Mutating a nanobody against lumazine synthase

The nanobody covers a surface where a helix rich in charged residues lies beside a strand. This surface belongs to 6,7-dimethyl-8-ribityllumazine synthase from Bacteroidales, an enzyme of riboflavin biosynthesis. All structures and binding outcomes here are computer predictions, not measurements.

Target: MSTILNTNGTALQVPQLMPQADGRFIIITADWNPKVTYALRDGATDVLEKAGVKPENIVCLSVPGTVELVNAAAVAIDSVKNGMPTAAVIVIGCVIRGDTPHFDYVCQIAAQGTAELNAKGKAPVIFGVLTVDNLQQALDRAGGVLGNKGAEAACAAIYMANFPHLL

Starting nanobody: EVQLVESGGGVVQPGGSLRLSCAASGSIKSDNKMAWYRQAPGKQRELVALIYSYGGTDSADSVKGRFTISRVNAKDTVYLQMNSLRPEDTALYYCYMRQYSGGYSEHYWGQGTLVTVSS

The predicted pose of the binder on its target:
């Protein structure tokens, strides 16, 4: 029970956080589509806790929508609180295709903005944004039959937080 | 600032049933996870079953098919229906809640309710 599944139904392997990689794991969640995004955040939080990240180092903040994730992440990657720098940022959102081209622009902003932040080589920014045609596709990936993409994102966050210390 | 109060524990024969209740009070956020953990003498505390505010559940392999977790959000109450009880289910059962406030997760524990399964 405690087994978190990935999208192909196999057990999700949660990496162990290295002592040298200790830092703040900042989950930034878009409030738009909260039934989806809060489930993704819960999955991410579950993974971070299972990996032994201290509660004071799991930061959960909200922004109005997926577009706001990039600016929040940009501020978060440089942040320090009580001497503790950012180990990783996880951006969580859900964009559901509507009847206007808004979907494509929001998805492009989030994907391109995340890529630009990561190319700076600072704290990793993990892309936990679902881009789907309908709500059921999102629910399937937010704790449904296809696993929890937020949990997978948190595993990636731990891995990437460790990565500089493996060099 | 959240209090969790368990009830429903007791002594029962093998094969019997019990229903545990946990009432939450205080500064409760609608978006939370509730769970039941248990701890037998000399053993580590283990997760029994969990339930999210959106209704998703999971449970330990050792209790699947026998225990069912449910919740009534309007009452901030979670339940554990325990059927086909076995002596190895004997433990102190704890209610747990995780919620988000002030940019962090908060973790709350009840004091526990004792379940004893013996013939």

Residues are numbered sequentially along each chain, not by an antibody scheme. Each design mutates the template, the best nanobody so far, and is compared with it.

1. The first design combines D31F and G103L. In CDR1, D31 forms a salt bridge with target R41 and touches target Y38, near the like-charged target D42. In CDR3, G103 shares a backbone hydrogen bond with target C60. The pair is predicted to weaken binding greatly, and no reliable pose emerges. Losing the salt bridge or crowding the strand could be responsible.

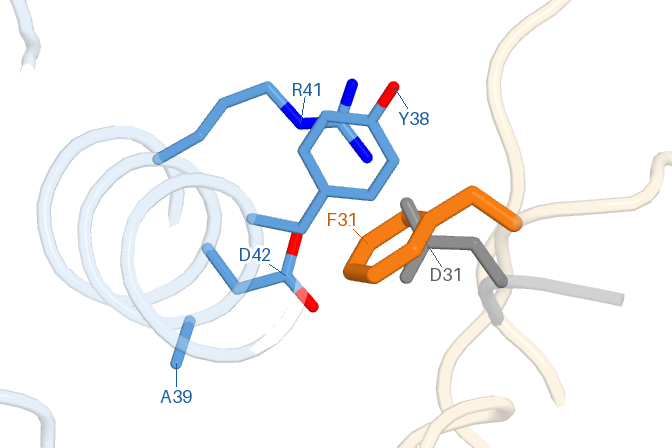
D31F beside target Y38, R41 and D42, with the old side chain gray, the new one orange and target residues blue. Only one of the repeated predictions is pictured each time, with dashes for its possible hydrogen bonds; only those that persist from model to model count as bonds in the text.

2. L50I alters a CDR2 contact with target M1. Y104F removes a CDR3 hydroxyl from a residue that hydrogen-bonds to target K81 and lies against target E56 and V59. Predicted binding is much weaker, with no dependable pose. The lost hydrogen bond may matter, as may isoleucine's different branching.

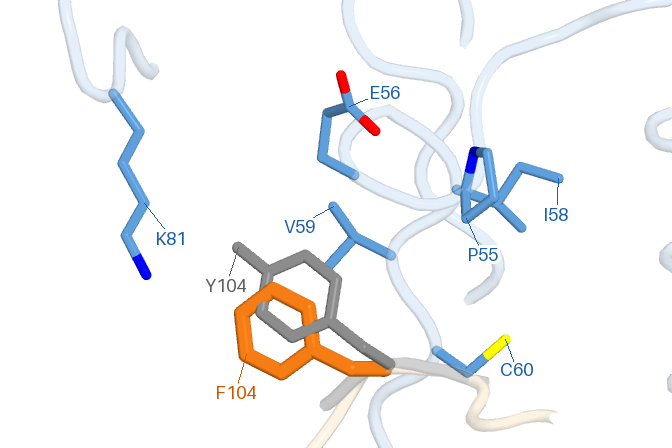
Y104F laid onto the template's pose, near target E56, V59 and K81.

3. L50E and Y54S replace CDR2 residues that touch target M1 and A39, respectively. This design is predicted to weaken binding. S54 makes no lasting contact, while E50 sits near target D46, where the two negative charges probably repel.

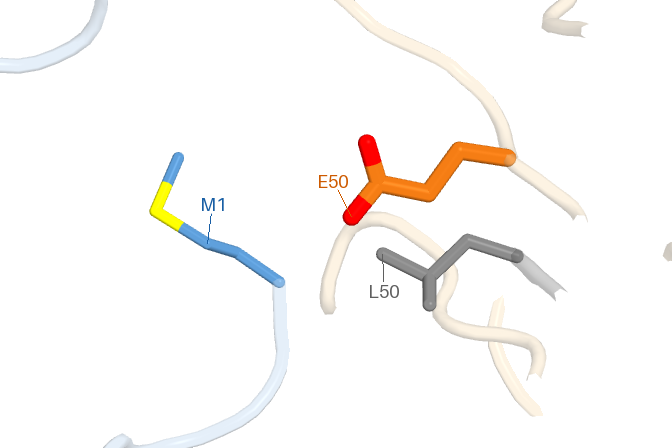
L50E and target M1.

4. Y52R replaces a CDR2 ring that rests on target D42 and hydrogen-bonds to target D46, while G103A adds a methyl group beside target C60. Together they are predicted to weaken binding sharply. Without a credible pose, the cause is unclear, although arginine's charge evidently does not guarantee a fit beside acids.

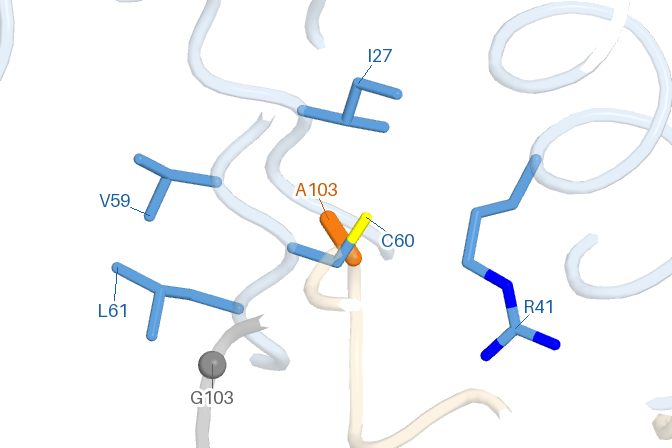
G103A laid onto the template's pose, near target V59, C60 and L61.

5. K29E reverses a CDR1 charge that has no steady target contact, and H107N changes a CDR3 residue hydrogen-bonded to target E49. The combination is predicted to strengthen binding and becomes the template. E29 still makes no steady contact, but the pose shifts and N107 hydrogen-bonds to the backbone of target P55. Nanobody K33 gains a hydrogen bond to target T45 and a salt bridge with target E49, and framework Y37 meets target P55. These gains seem to outweigh lost contacts with target M1, A39 and D42.

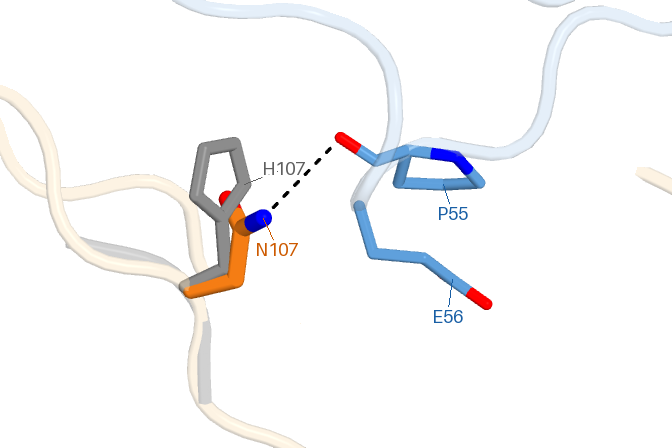
H107N near target P55 and E56, with the old binder laid onto the new pose.

6. Y100F and S105L both lie in CDR3. In the new template, Y100 rests against target R41 and C60, and S105 pairs with the backbone of target C60. Weaker binding is predicted. F100 keeps the ring's contacts and adds target T45, while L105 reaches target T45, E49 and P55. However, the pose moves again, and the loss of the recent K33 and Y37 contacts may explain the cost.

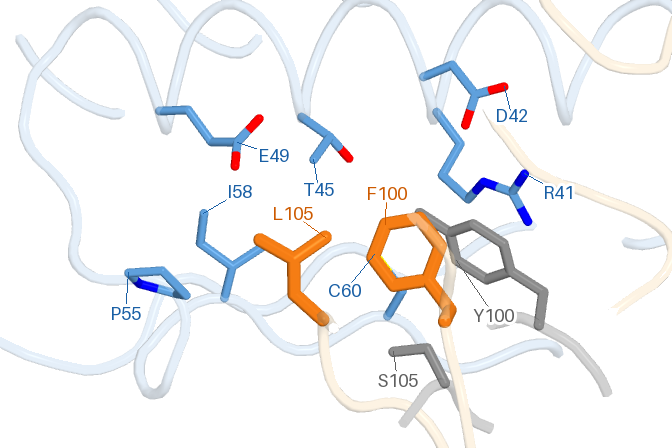
Y100F and S105L among target R41, T45, E49, P55 and C60.

7. Y100L replaces the ring against target R41 and C60, and Y104H changes a residue that now only grazes target C60 and L61. Predicted binding is essentially unchanged, so the template stays. Both new residues keep the old contacts, suggesting that position 100 need not be aromatic. Elsewhere, nanobody S105 gains contacts with target C60, while R98 and N107 each lose a hydrogen bond.

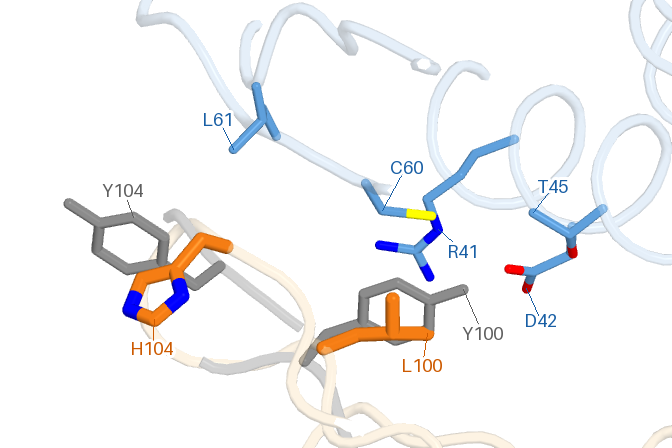
Y100L and Y104H near target R41, C60 and L61.

8. R98S and Y100S shorten two CDR3 side chains. R98 hydrogen-bonds to the backbone of target P55 and I58, and Y100 covers target R41 and C60. The design is predicted to weaken binding severely and has no reliable pose. Serine is probably too short to do either job.

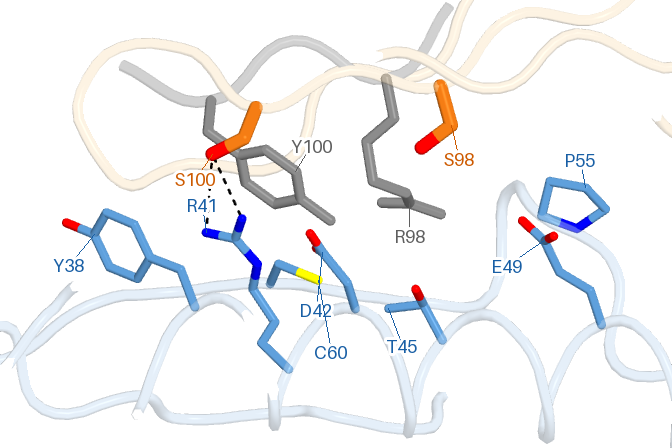
R98S and Y100S near target R41, P55 and C60.

9. D58Y removes a CDR2 acid that forms a salt bridge with target K50 but lies near target D46. G103N adds a side chain where the backbone now pairs with target S62. These mutations are predicted to weaken binding. N103 keeps the pairing and packs against that serine, whereas Y58 merely brushes target K50, so the missing salt bridge is a plausible cause.

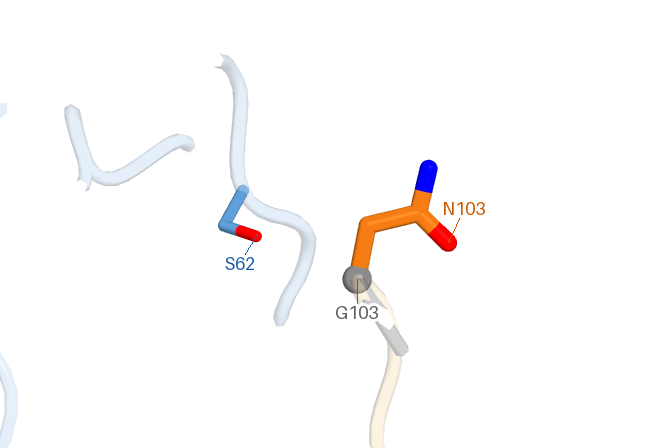
G103N beside target S62.

10. D58T also removes the charge facing target K50, and Y100E puts an acid in place of the ring on target R41 and C60. Predicted binding falls steeply, with no trustworthy pose. Besides the lost salt bridge, glutamate may be a poor substitute for nonpolar packing, even near an arginine.

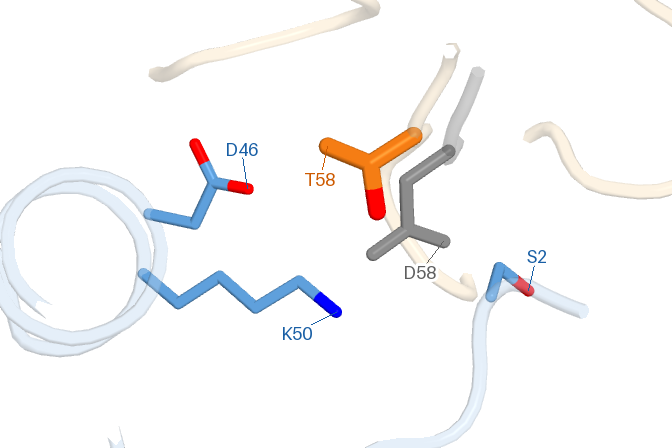
D58T near target S2, D46 and K50.

11. This design carries Y52P, R98L and S105D. Y52 rests on target D42 and hydrogen-bonds to its backbone, R98 bonds to the backbone of target P55 and I58, and S105 pairs with target C60. The three are predicted to weaken binding greatly. P52 touches target D46 instead, and D105 keeps its pairing, but L98 only skims target T45. Leucine cannot supply arginine's hydrogen bonds, which probably contributes.

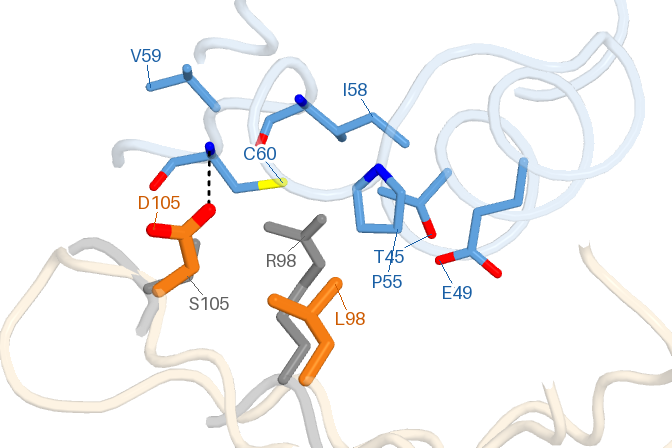
R98L and S105D near target T45, P55, I58 and C60.

12. R98S removes the side chain that reaches the backbone of target P55 and I58, and G103F adds a ring beside target S62. Much weaker binding is predicted, and no convincing pose forms. All three designs lacking R98 fare very poorly in the predictions, although none tests its loss alone.

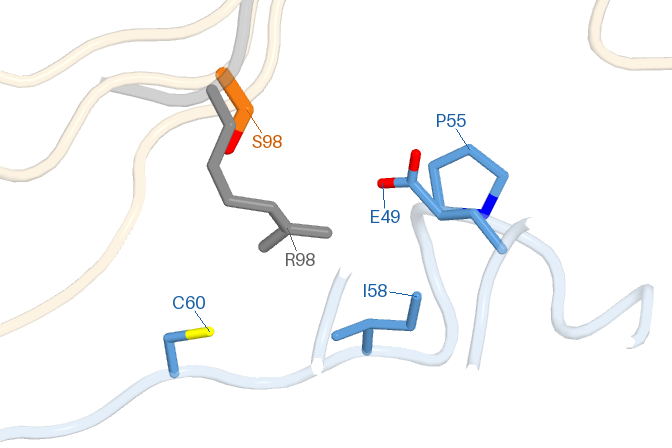
R98S near target P55, I58 and C60.

13. Y52F removes the hydroxyl from the ring that contacts and hydrogen-bonds to target D42. Y54S shortens a residue barely reaching that aspartate, and S101L changes a CDR3 residue with no steady contact. This set is predicted to strengthen binding, and all three are carried forward. F52 stays on target D42, while S54 and L101 make no lasting contacts. Nanobody D58 now packs against target D46 and G103 gains a hydrogen bond to target S62, though N107 loses its bond to target P55. The benefit may be indirect and cannot be assigned to one mutation.

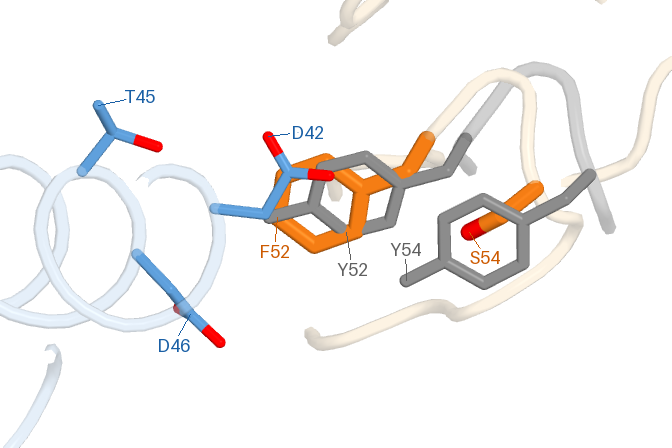
Y52F and Y54S near target D42, T45 and D46.

14. Y96H changes a CDR3 ring lying on target P55, and N107L replaces a residue in marginal contact with target P55 and E56. Stronger binding is predicted, making this the new template. H96 stays on the proline, L107 packs against both target residues, and nanobody F52 extends to target D46. Better nonpolar packing probably offsets the lost backbone bond between nanobody S105 and target C60.

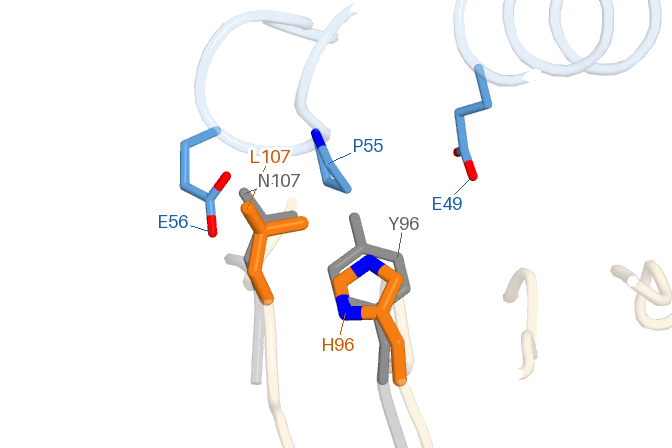
Y96H and N107L near target E49, P55 and E56.

15. F52L replaces the ring spanning target D42 and D46. Y104L and S105G alter residues that lightly touch target C60, with Y104 also grazing target L61. The design is predicted to weaken binding. L104 remains peripheral and G105 restores the backbone pairing, but L52 reaches only target D42. That smaller footprint may contribute, along with the contacts that nanobody K33 and Y37 lose with target E49.

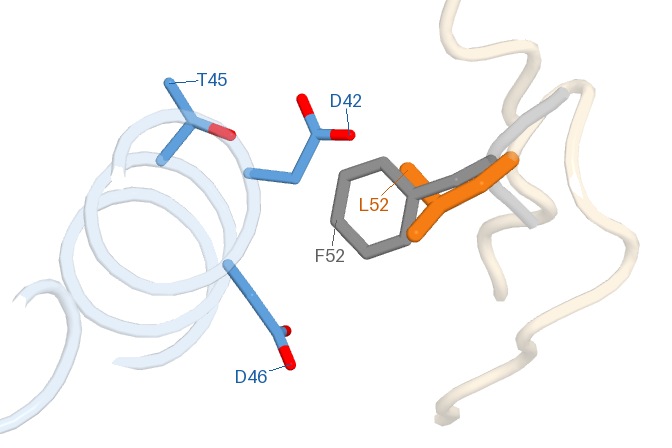
F52L near target D42, T45 and D46.

16. G56V and S59R enlarge CDR2 residues, the first without steady contact and the second just reaching target K50. S105K lengthens a residue grazing target C60. Predicted binding weakens greatly. The pose shifts, with V56 on target A39 and D42, R59 brushing target S2, and K105 hydrogen-bonded to the backbone of target I58. The added bulk may displace the nanobody, since its K33 and Y37 lose hydrogen bonds to target T45 and E49.

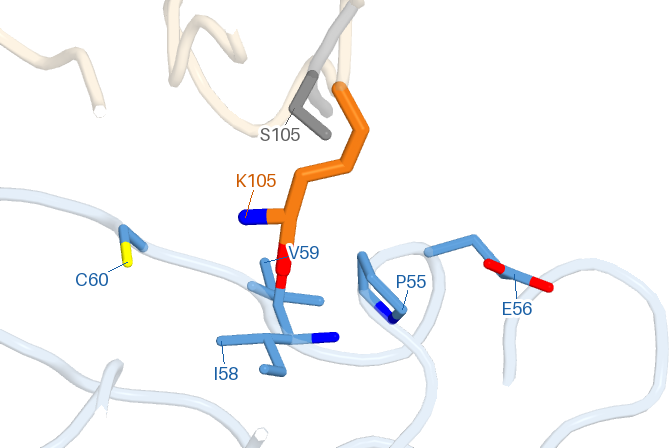
S105K near target I58 and C60, with the old binder laid onto the new pose.

Design 14 is the best overall. It carries K29E, Y52F, Y54S, Y96H, S101L and H107L, has a confidently modelled interface, and is predicted to bind far more strongly than the starting nanobody.

Final nanobody: EVQLVESGGGVVQPGGSLRLSCAASGSIESDNKMAWYRQAPGKQRELVALIFSSGGTDSADSVKGRFTISRVNAKDTVYLQMNSLRPEDTALYYCHMRQYLGGYSELYWGQGTLVTVSS

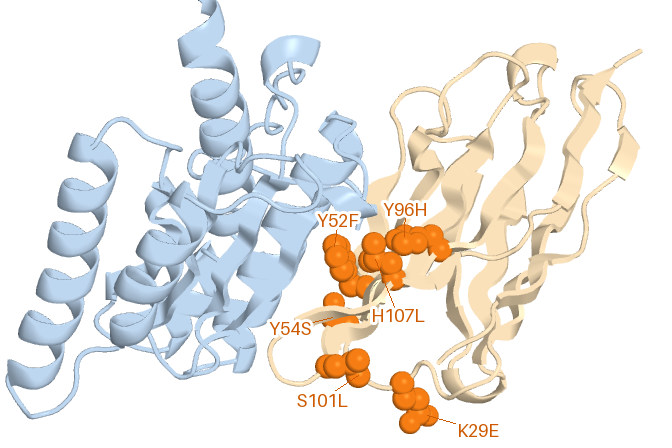
The final complex, with the target pale blue, the nanobody pale orange and side chains that differ from the start as orange spheres.

The predictions favor a binder that holds both the helix and the strand, though no mutation was tested alone. Along the helix, they favor complementary charges: nanobody D31 for target R41, K33 for target E49, and D58 for target K50. They also favor an aromatic ring at nanobody position 52 across target D42 and D46, and framework Y37 hydrogen-bonded to target E49.

Toward the strand, the favored nanobody has R98 reaching the backbone of target P55 and I58, tyrosine or leucine at 100 against target R41 and C60, and G103 paired with target S62. Its H96, L107 and framework W109 pack around target P55. The changes to avoid, on these predictions, are replacing R98, placing a small or acidic residue at 100, enlarging 103 or 105, adding an acid at 50, and giving up the contacts with target T45 and E49.